# Substitutions in a minibinder against a putative molybdopterin biosynthesis enzyme

The target was a putative molybdopterin biosynthesis enzyme from Corynebacterium.

Target sequence: MSGTDQHNNAAQRKSADTTQRKIADSRDDTAHRKSAKIVVVSDRIAGGERENTIGQDAAAILQEAGFSVTDLLVVPEGAEPIRKELERGIADGVTLLLTCGGTGLGPRNLTPEETLKVISTRLETVETQVLVEGLKNTPKASMSRGVIGLTSREPGGTLVVNASSSSGGMRDCLKVILAVWPSISGWIR

Starting binder sequence: PVLSQEQLLKFIDYYDDDFDEPPTLEELEMLIRPQAEYLEAHPNDAEIREKYEKFKAQYEKLKAQ

The two are predicted to dock like this:
Amino acid sequence: MSGTDQHNNAAQRKSADTTQRKIADSRDDTAHRKSAKIVVVSDRIAGGERENTIGQDAAAILQEAGFSVTDLLVVPEGAEPIRKELERGIADGVTLLLTCGGTGLGPRNLTPEETLKVISTRLETVETQVLVEGLKNTPKASMSRGVIGLTSREPGGTLVVNASSSSGGMRDCLKVILAVWPSISGWIR
Amino acid sequence: PVLSQEQLLKFIDYYDDDFDEPPTLEELEMLIRPQAEYLEAHPNDAEIREKYEKFKAQYEKLKAQ
């Protein structure tokens, strides 16, 4: 008899706590919880030889689409700098993590490889749609090795998106991502 | 046929400031030609002229190597 009452109380508390967290998440300003981090991967931009125009333009596009851009930075090429920022963005709970660059054939272009280590669900048909969009403009679009995937299919997950290093590639990538975002975001918010 | 401004911008934007895959001399020639043709028909288009001059400067710099 006493064990049954304590079991019922514990189950009710767990259920109430879960419901309260879901209600709070749903009532926490969804437009402001539509958060993005942008990481540009380039030795030349990180070294100050070029301005971060692509990162600024990507931020403007995402802000226009209602995202809060919480972080915009540049890292050098190589596995460790991008892995560090992927891990930080995921730990910070951003809903969209956009990378630009590191997707070519150069030996230090390792953004796709590091992205594959942090995602659990790869969205290959979304990657294909980005390619299809770019091929309307140039066959060069086929040179990108960008990966698109989710770190989790649960609330708190992050959509990681590898855009190429060109302005046109970044714009086509975001065009596709923004079109499918409503179908993805309900799973990870 | 001469591309529209919109078609031309979408085409050249894939090569403009591409920091992973900078354009080759052959690609720069391919980009410069349709811009030159467009500007003959639209000599006062400042946006395309600015991009055209940027690609030409890039071509000359690379050719001098």

All structures and binding effects described here were computed rather than measured, and remain predictions however plausible they seem.

1. The first variant changed E to N at position 21, in a binder loop, and predicted binding was much stronger. The glutamate's hydrogen bond to the backbone of target L105 was lost, but asparagine kept a backbone hydrogen bond to target K140 and also rested against that lysine. Elsewhere, binder D13 gained a salt bridge with target R171, while binder D18 lost one with K140. A shorter, uncharged side chain may have fitted this spot better. The variant became the parent sequence.

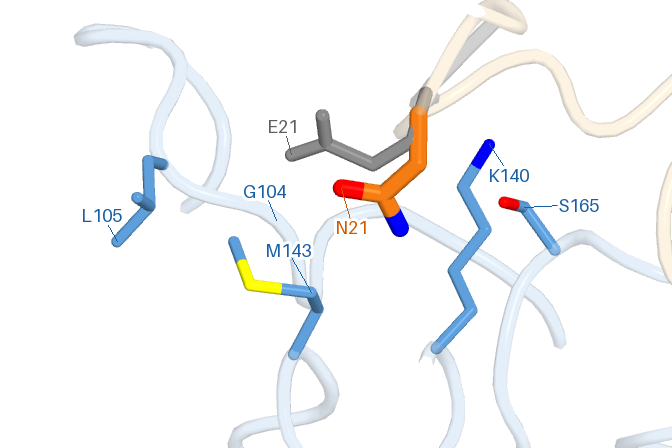
E to N at position 21, with the old side chain in gray, the new one in orange and target residues, including L105, K140 and M143, in blue. These views use one predicted model apiece and draw its polar contacts as dashes; the text goes by what most predictions agree on, which may be fewer bonds.

2. Changing D to A at position 13, in the binder's first helix, left predicted binding about the same. Alanine gave up the salt bridge with target R171, but its backbone still hydrogen-bonded to that of target G168 and added a similar bond to S167. The main chain therefore seemed to matter more here than the charge. The substitution was not kept.

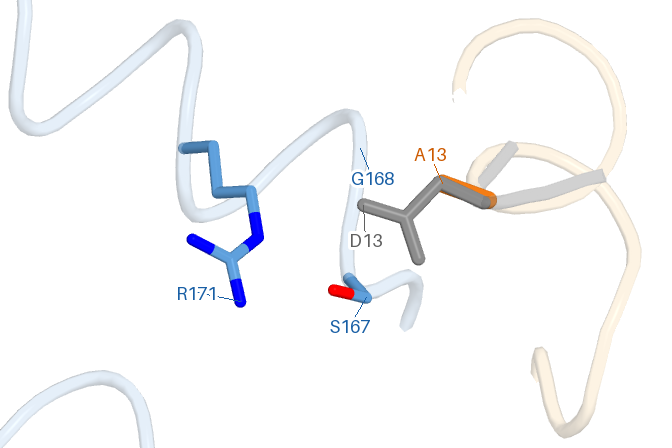
D to A at position 13, with target S167, G168 and R171.

3. The substitution of P to V at position 22 was predicted to impair binding severely. This loop proline had only grazed target K140, and with valine the binder could not be placed reliably on the target. So slight a contact did not explain the loss, though proline's restricted backbone may have held the loop in shape. The parent sequence kept its proline.

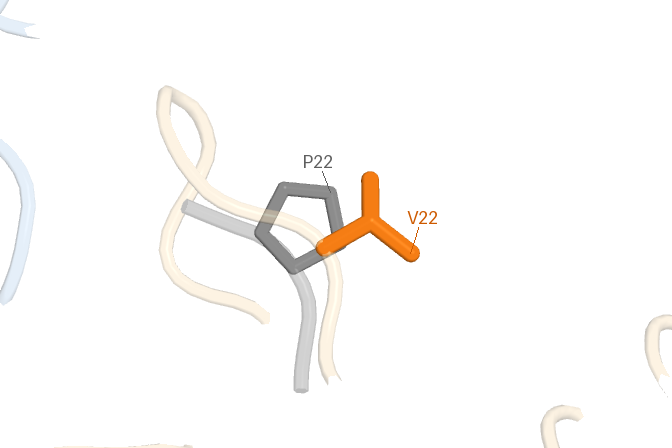
P to V at position 22, with no target residue near enough to be drawn.

4. For F to M at position 11, in the first helix, the predicted effect was positive. Neither residue made lasting contact with the target, although neighboring binder K10 gained a hydrogen bond to target N137. The flexible methionine may have let the helix settle differently, but no direct contact accounted for the gain. M11 joined N21 in the parent sequence.

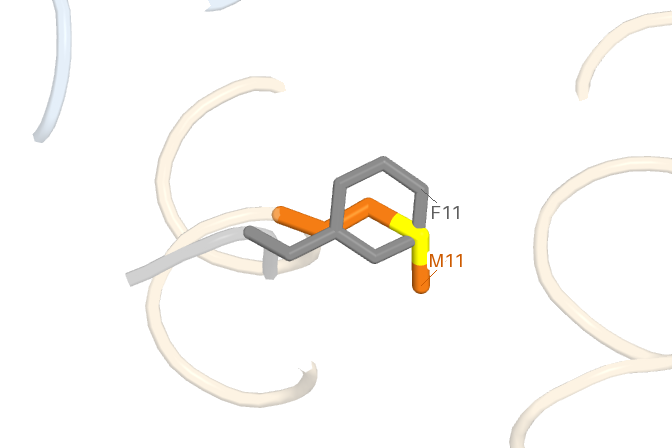
F to M at position 11, with no target residue within drawing range.

5. D to A at position 13 was tried again, now alongside M11, and the predicted effect was essentially neutral. The salt bridge with target R171 disappeared, as did the packing against target S167 and G168, while the hydrogen bond between the binder's backbone and that of G168 survived. This again suggested that the aspartate side chain was dispensable. The parent sequence stayed as it was.

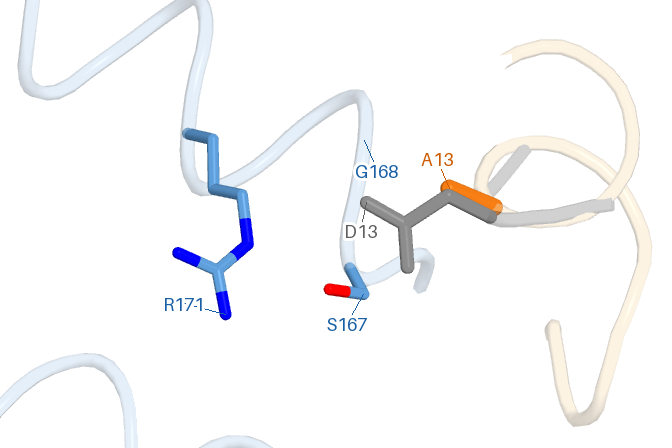
D to A at position 13 in the M11 background, beside target S167, G168 and R171.

6. With N to K at position 21, predicted binding was much weaker. Asparagine had lain against target K140 and made a backbone hydrogen bond to it, whereas lysine hardly reached it. Binder K10 also lost its bond to target N137. Repulsion between the new lysine and K140 may have contributed, but since glutamate had also fared poorly here, a preference for a compact, neutral residue fitted the results better than charge sign alone. N21 was retained.

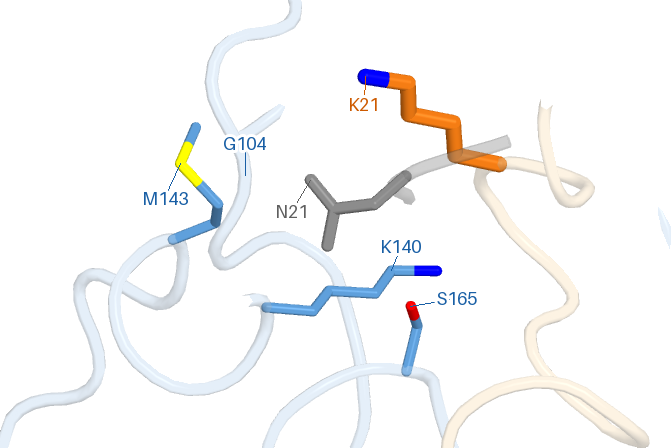
N to K at position 21, with target G104, K140, M143 and S165.

7. Changing Y to S at position 14, in the first helix, was predicted to diminish binding sharply. The tyrosine had hydrogen-bonded to target N137 and D172 and had also lain across T138, G168 and G169. Serine kept only the contact with T138. Although it too carries a hydroxyl, it was probably too short to reach the same partners or cover the surface under the ring. The variant was set aside.

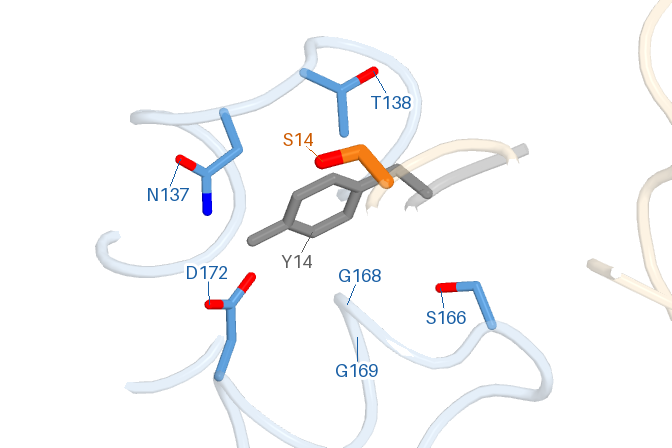
Y to S at position 14, with target residues including N137, T138, G168 and D172.

8. The predicted effect of P to E at position 23 was strongly negative. The loop proline had made only marginal contact with target K140, and glutamate found no consistent partner, even with that positive charge nearby. The contacts left the size of the loss unexplained. As at position 22, proline's contribution may have been to stiffen the loop, and it stayed in the parent sequence.

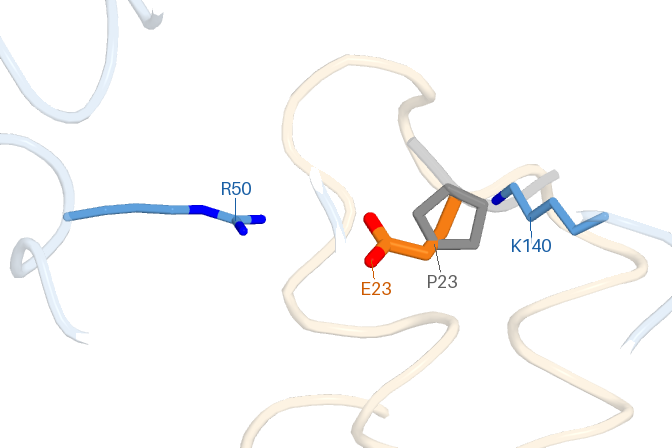
P to E at position 23, with target R50 and K140.

9. A variant with Y to V at position 14 had far weaker predicted binding. No dependable bound arrangement emerged, so valine's contacts could not be assessed. A short, branched, nonpolar side chain presumably could replace neither the tyrosine's broad ring nor its hydrogen bonds to target N137 and D172. Y14 was kept.

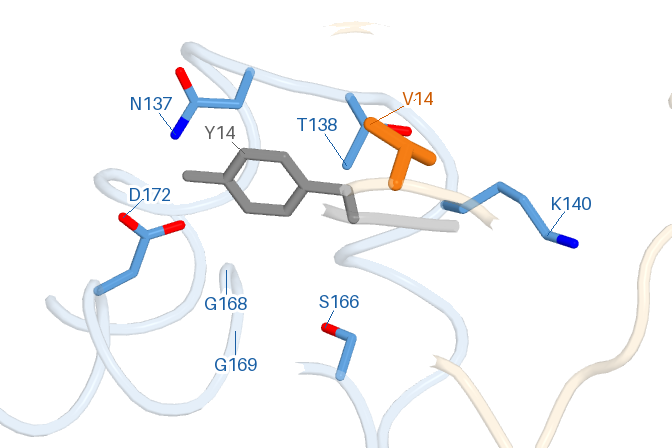
Y to V at position 14, with target residues including N137, T138, G169 and D172.

10. Changing D to S at position 18, in the loop, was predicted to impair binding. Aspartate had hydrogen-bonded to target S165 and sat against S166, while serine only brushed them. Binder D13 also lost its packing on target S167 and G168, though it gained a backbone bond to S167. Serine was probably too short to engage this stretch of the target as well, and it was not carried forward.

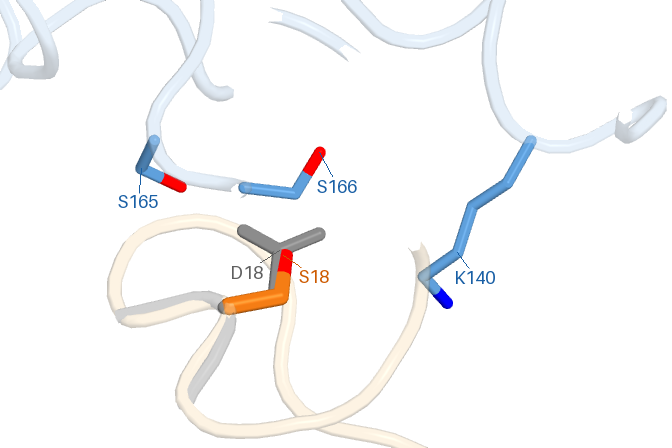
D to S at position 18, with target K140, S165 and S166.

11. For D to H at position 20, also in the loop, the predicted effect was large and negative. Despite lying near the like charge of target E77, aspartate had hydrogen-bonded to S165 and to the backbone of G102 and T103. Histidine formed a bond to E77 and kept the one to G102, but lost the T103 bond and the side-chain bond to S165. A small carboxylate, well suited to accepting bonds from backbone amides in this glycine-rich target loop, appeared to be worth more than relief from repulsion. D20 remained.

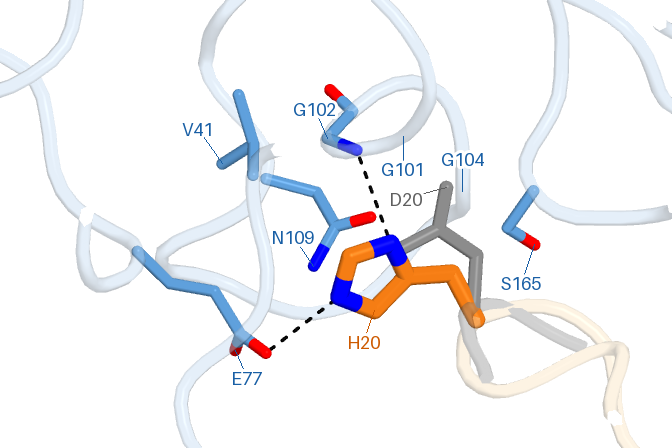
D to H at position 20, with target residues including E77, G102, N109 and S165.

12. Predicted binding became much weaker with E to K at position 27, in the binder's second helix. The glutamate had formed a salt bridge with target K140, and the substitution put a positive charge beside that lysine instead. Binder N21 also lost its backbone hydrogen bond to K140, although binder Y14 gained one. Turning attraction into repulsion was the likely cause, and the parent sequence kept E27.

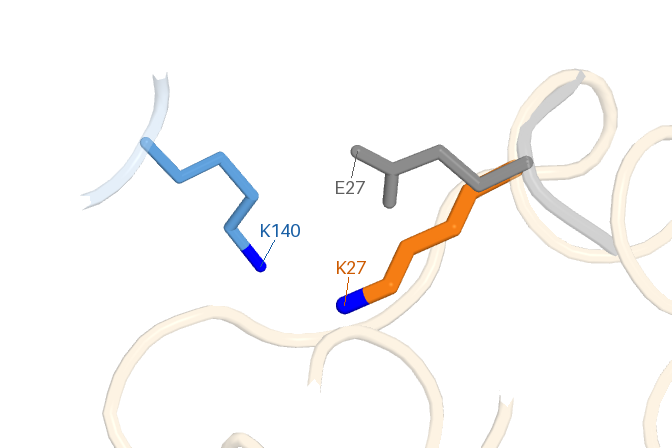
E to K at position 27 beside target K140, with the old binder superimposed on the new pose.

13. The substitution of D to L at position 20 was predicted to diminish binding greatly. The modelled complex was too uncertain for new contacts to be read. Leucine resembles aspartate in shape, but its side chain cannot hydrogen-bond to target G102, T103 or S165. Together with the histidine result, this pointed to a need for aspartate's particular polar interactions. The variant was dropped.

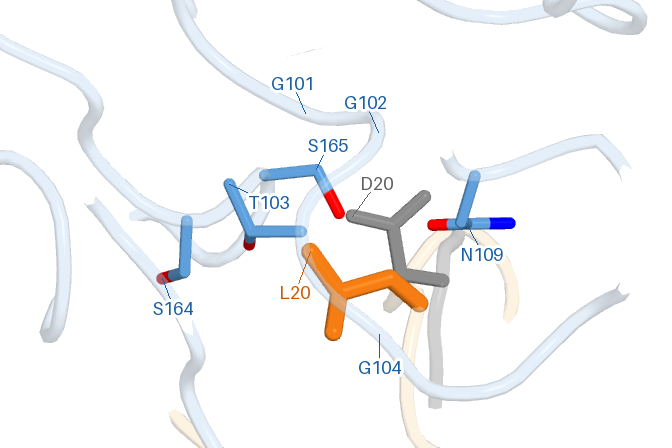
D to L at position 20, with target residues including G101, G102, T103 and S165.

14. Y to T at position 14 had a strongly negative predicted effect. Threonine held none of the tyrosine's contacts, and binder D13 lost its backbone hydrogen bond to target G168. New contacts from binder D17 to target S166 and S167 evidently did not compensate. Like serine and valine, threonine seemed too small to span the surface between target N137 and D172. The parent sequence was unchanged.

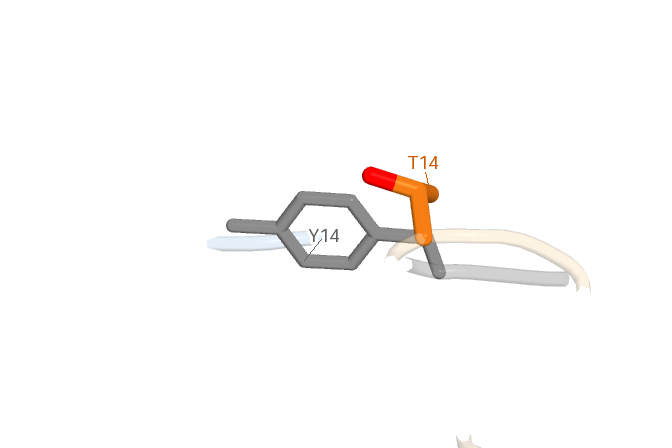
Y to T at position 14, with the old binder overlaid on the new pose and no target residue close enough to show.

15. Changing F to D at position 19, in the loop, was predicted to boost binding. Phenylalanine had nestled against target V40, S42, I45, I54, G101 and S165. Aspartate traded that packing for salt bridges with target R44 and R50, a hydrogen bond to S42 and a backbone hydrogen bond to S165. Pairing with the nearby arginines apparently outweighed covering the hydrophobic patch. The substitution was kept.

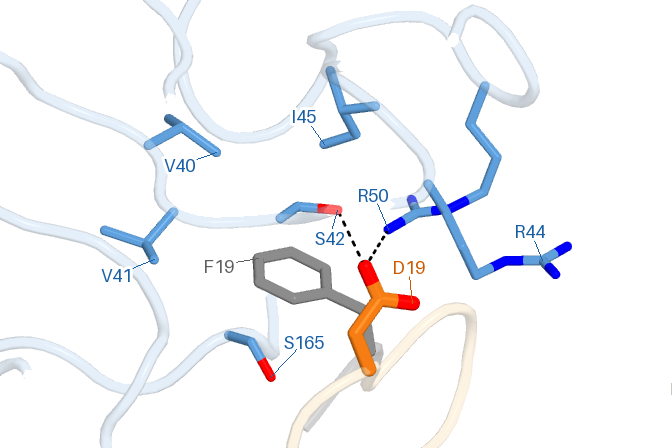
F to D at position 19, with target residues including S42, R44, I45 and R50.

The best design combined E to N at position 21, F to M at position 11 and F to D at position 19, and its predicted binding was much stronger than that of the starting binder.

Final binder sequence: PVLSQEQLLKMIDYYDDDDDNPPTLEELEMLIRPQAEYLEAHPNDAEIREKYEKFKAQYEKLKAQ

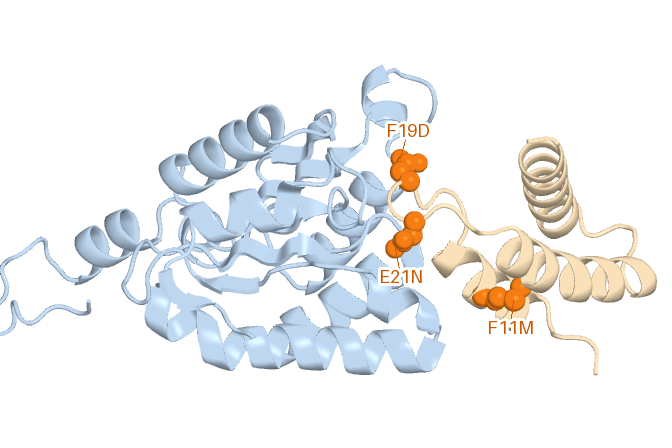
The whole final complex, with the target in pale blue, the binder in pale orange and the side chains that differ from the start as orange spheres.

Against this target, the predictions favored an acidic binder loop supported by contacts from the flanking helices. In that loop, D18 engaged target S165 and S166, D19 paired with target R44 and R50, and D20 bonded to the target backbone at G102 and T103. They also favored a large, hydrogen-bonding tyrosine at binder position 14 and, facing target K140, a compact, neutral asparagine at 21 and a negative charge at 27. Methionine at 11 and prolines at 22 and 23 were preferred despite little or no target contact, while position 13 tolerated alanine. Binder K10, Y15 and D17 also met the target but were never varied. The choices to avoid, by these predictions, were small residues at 14, serine at 18, histidine or leucine at 20, long charged side chains at 21, a positive charge at 27 and the replacement of either loop proline.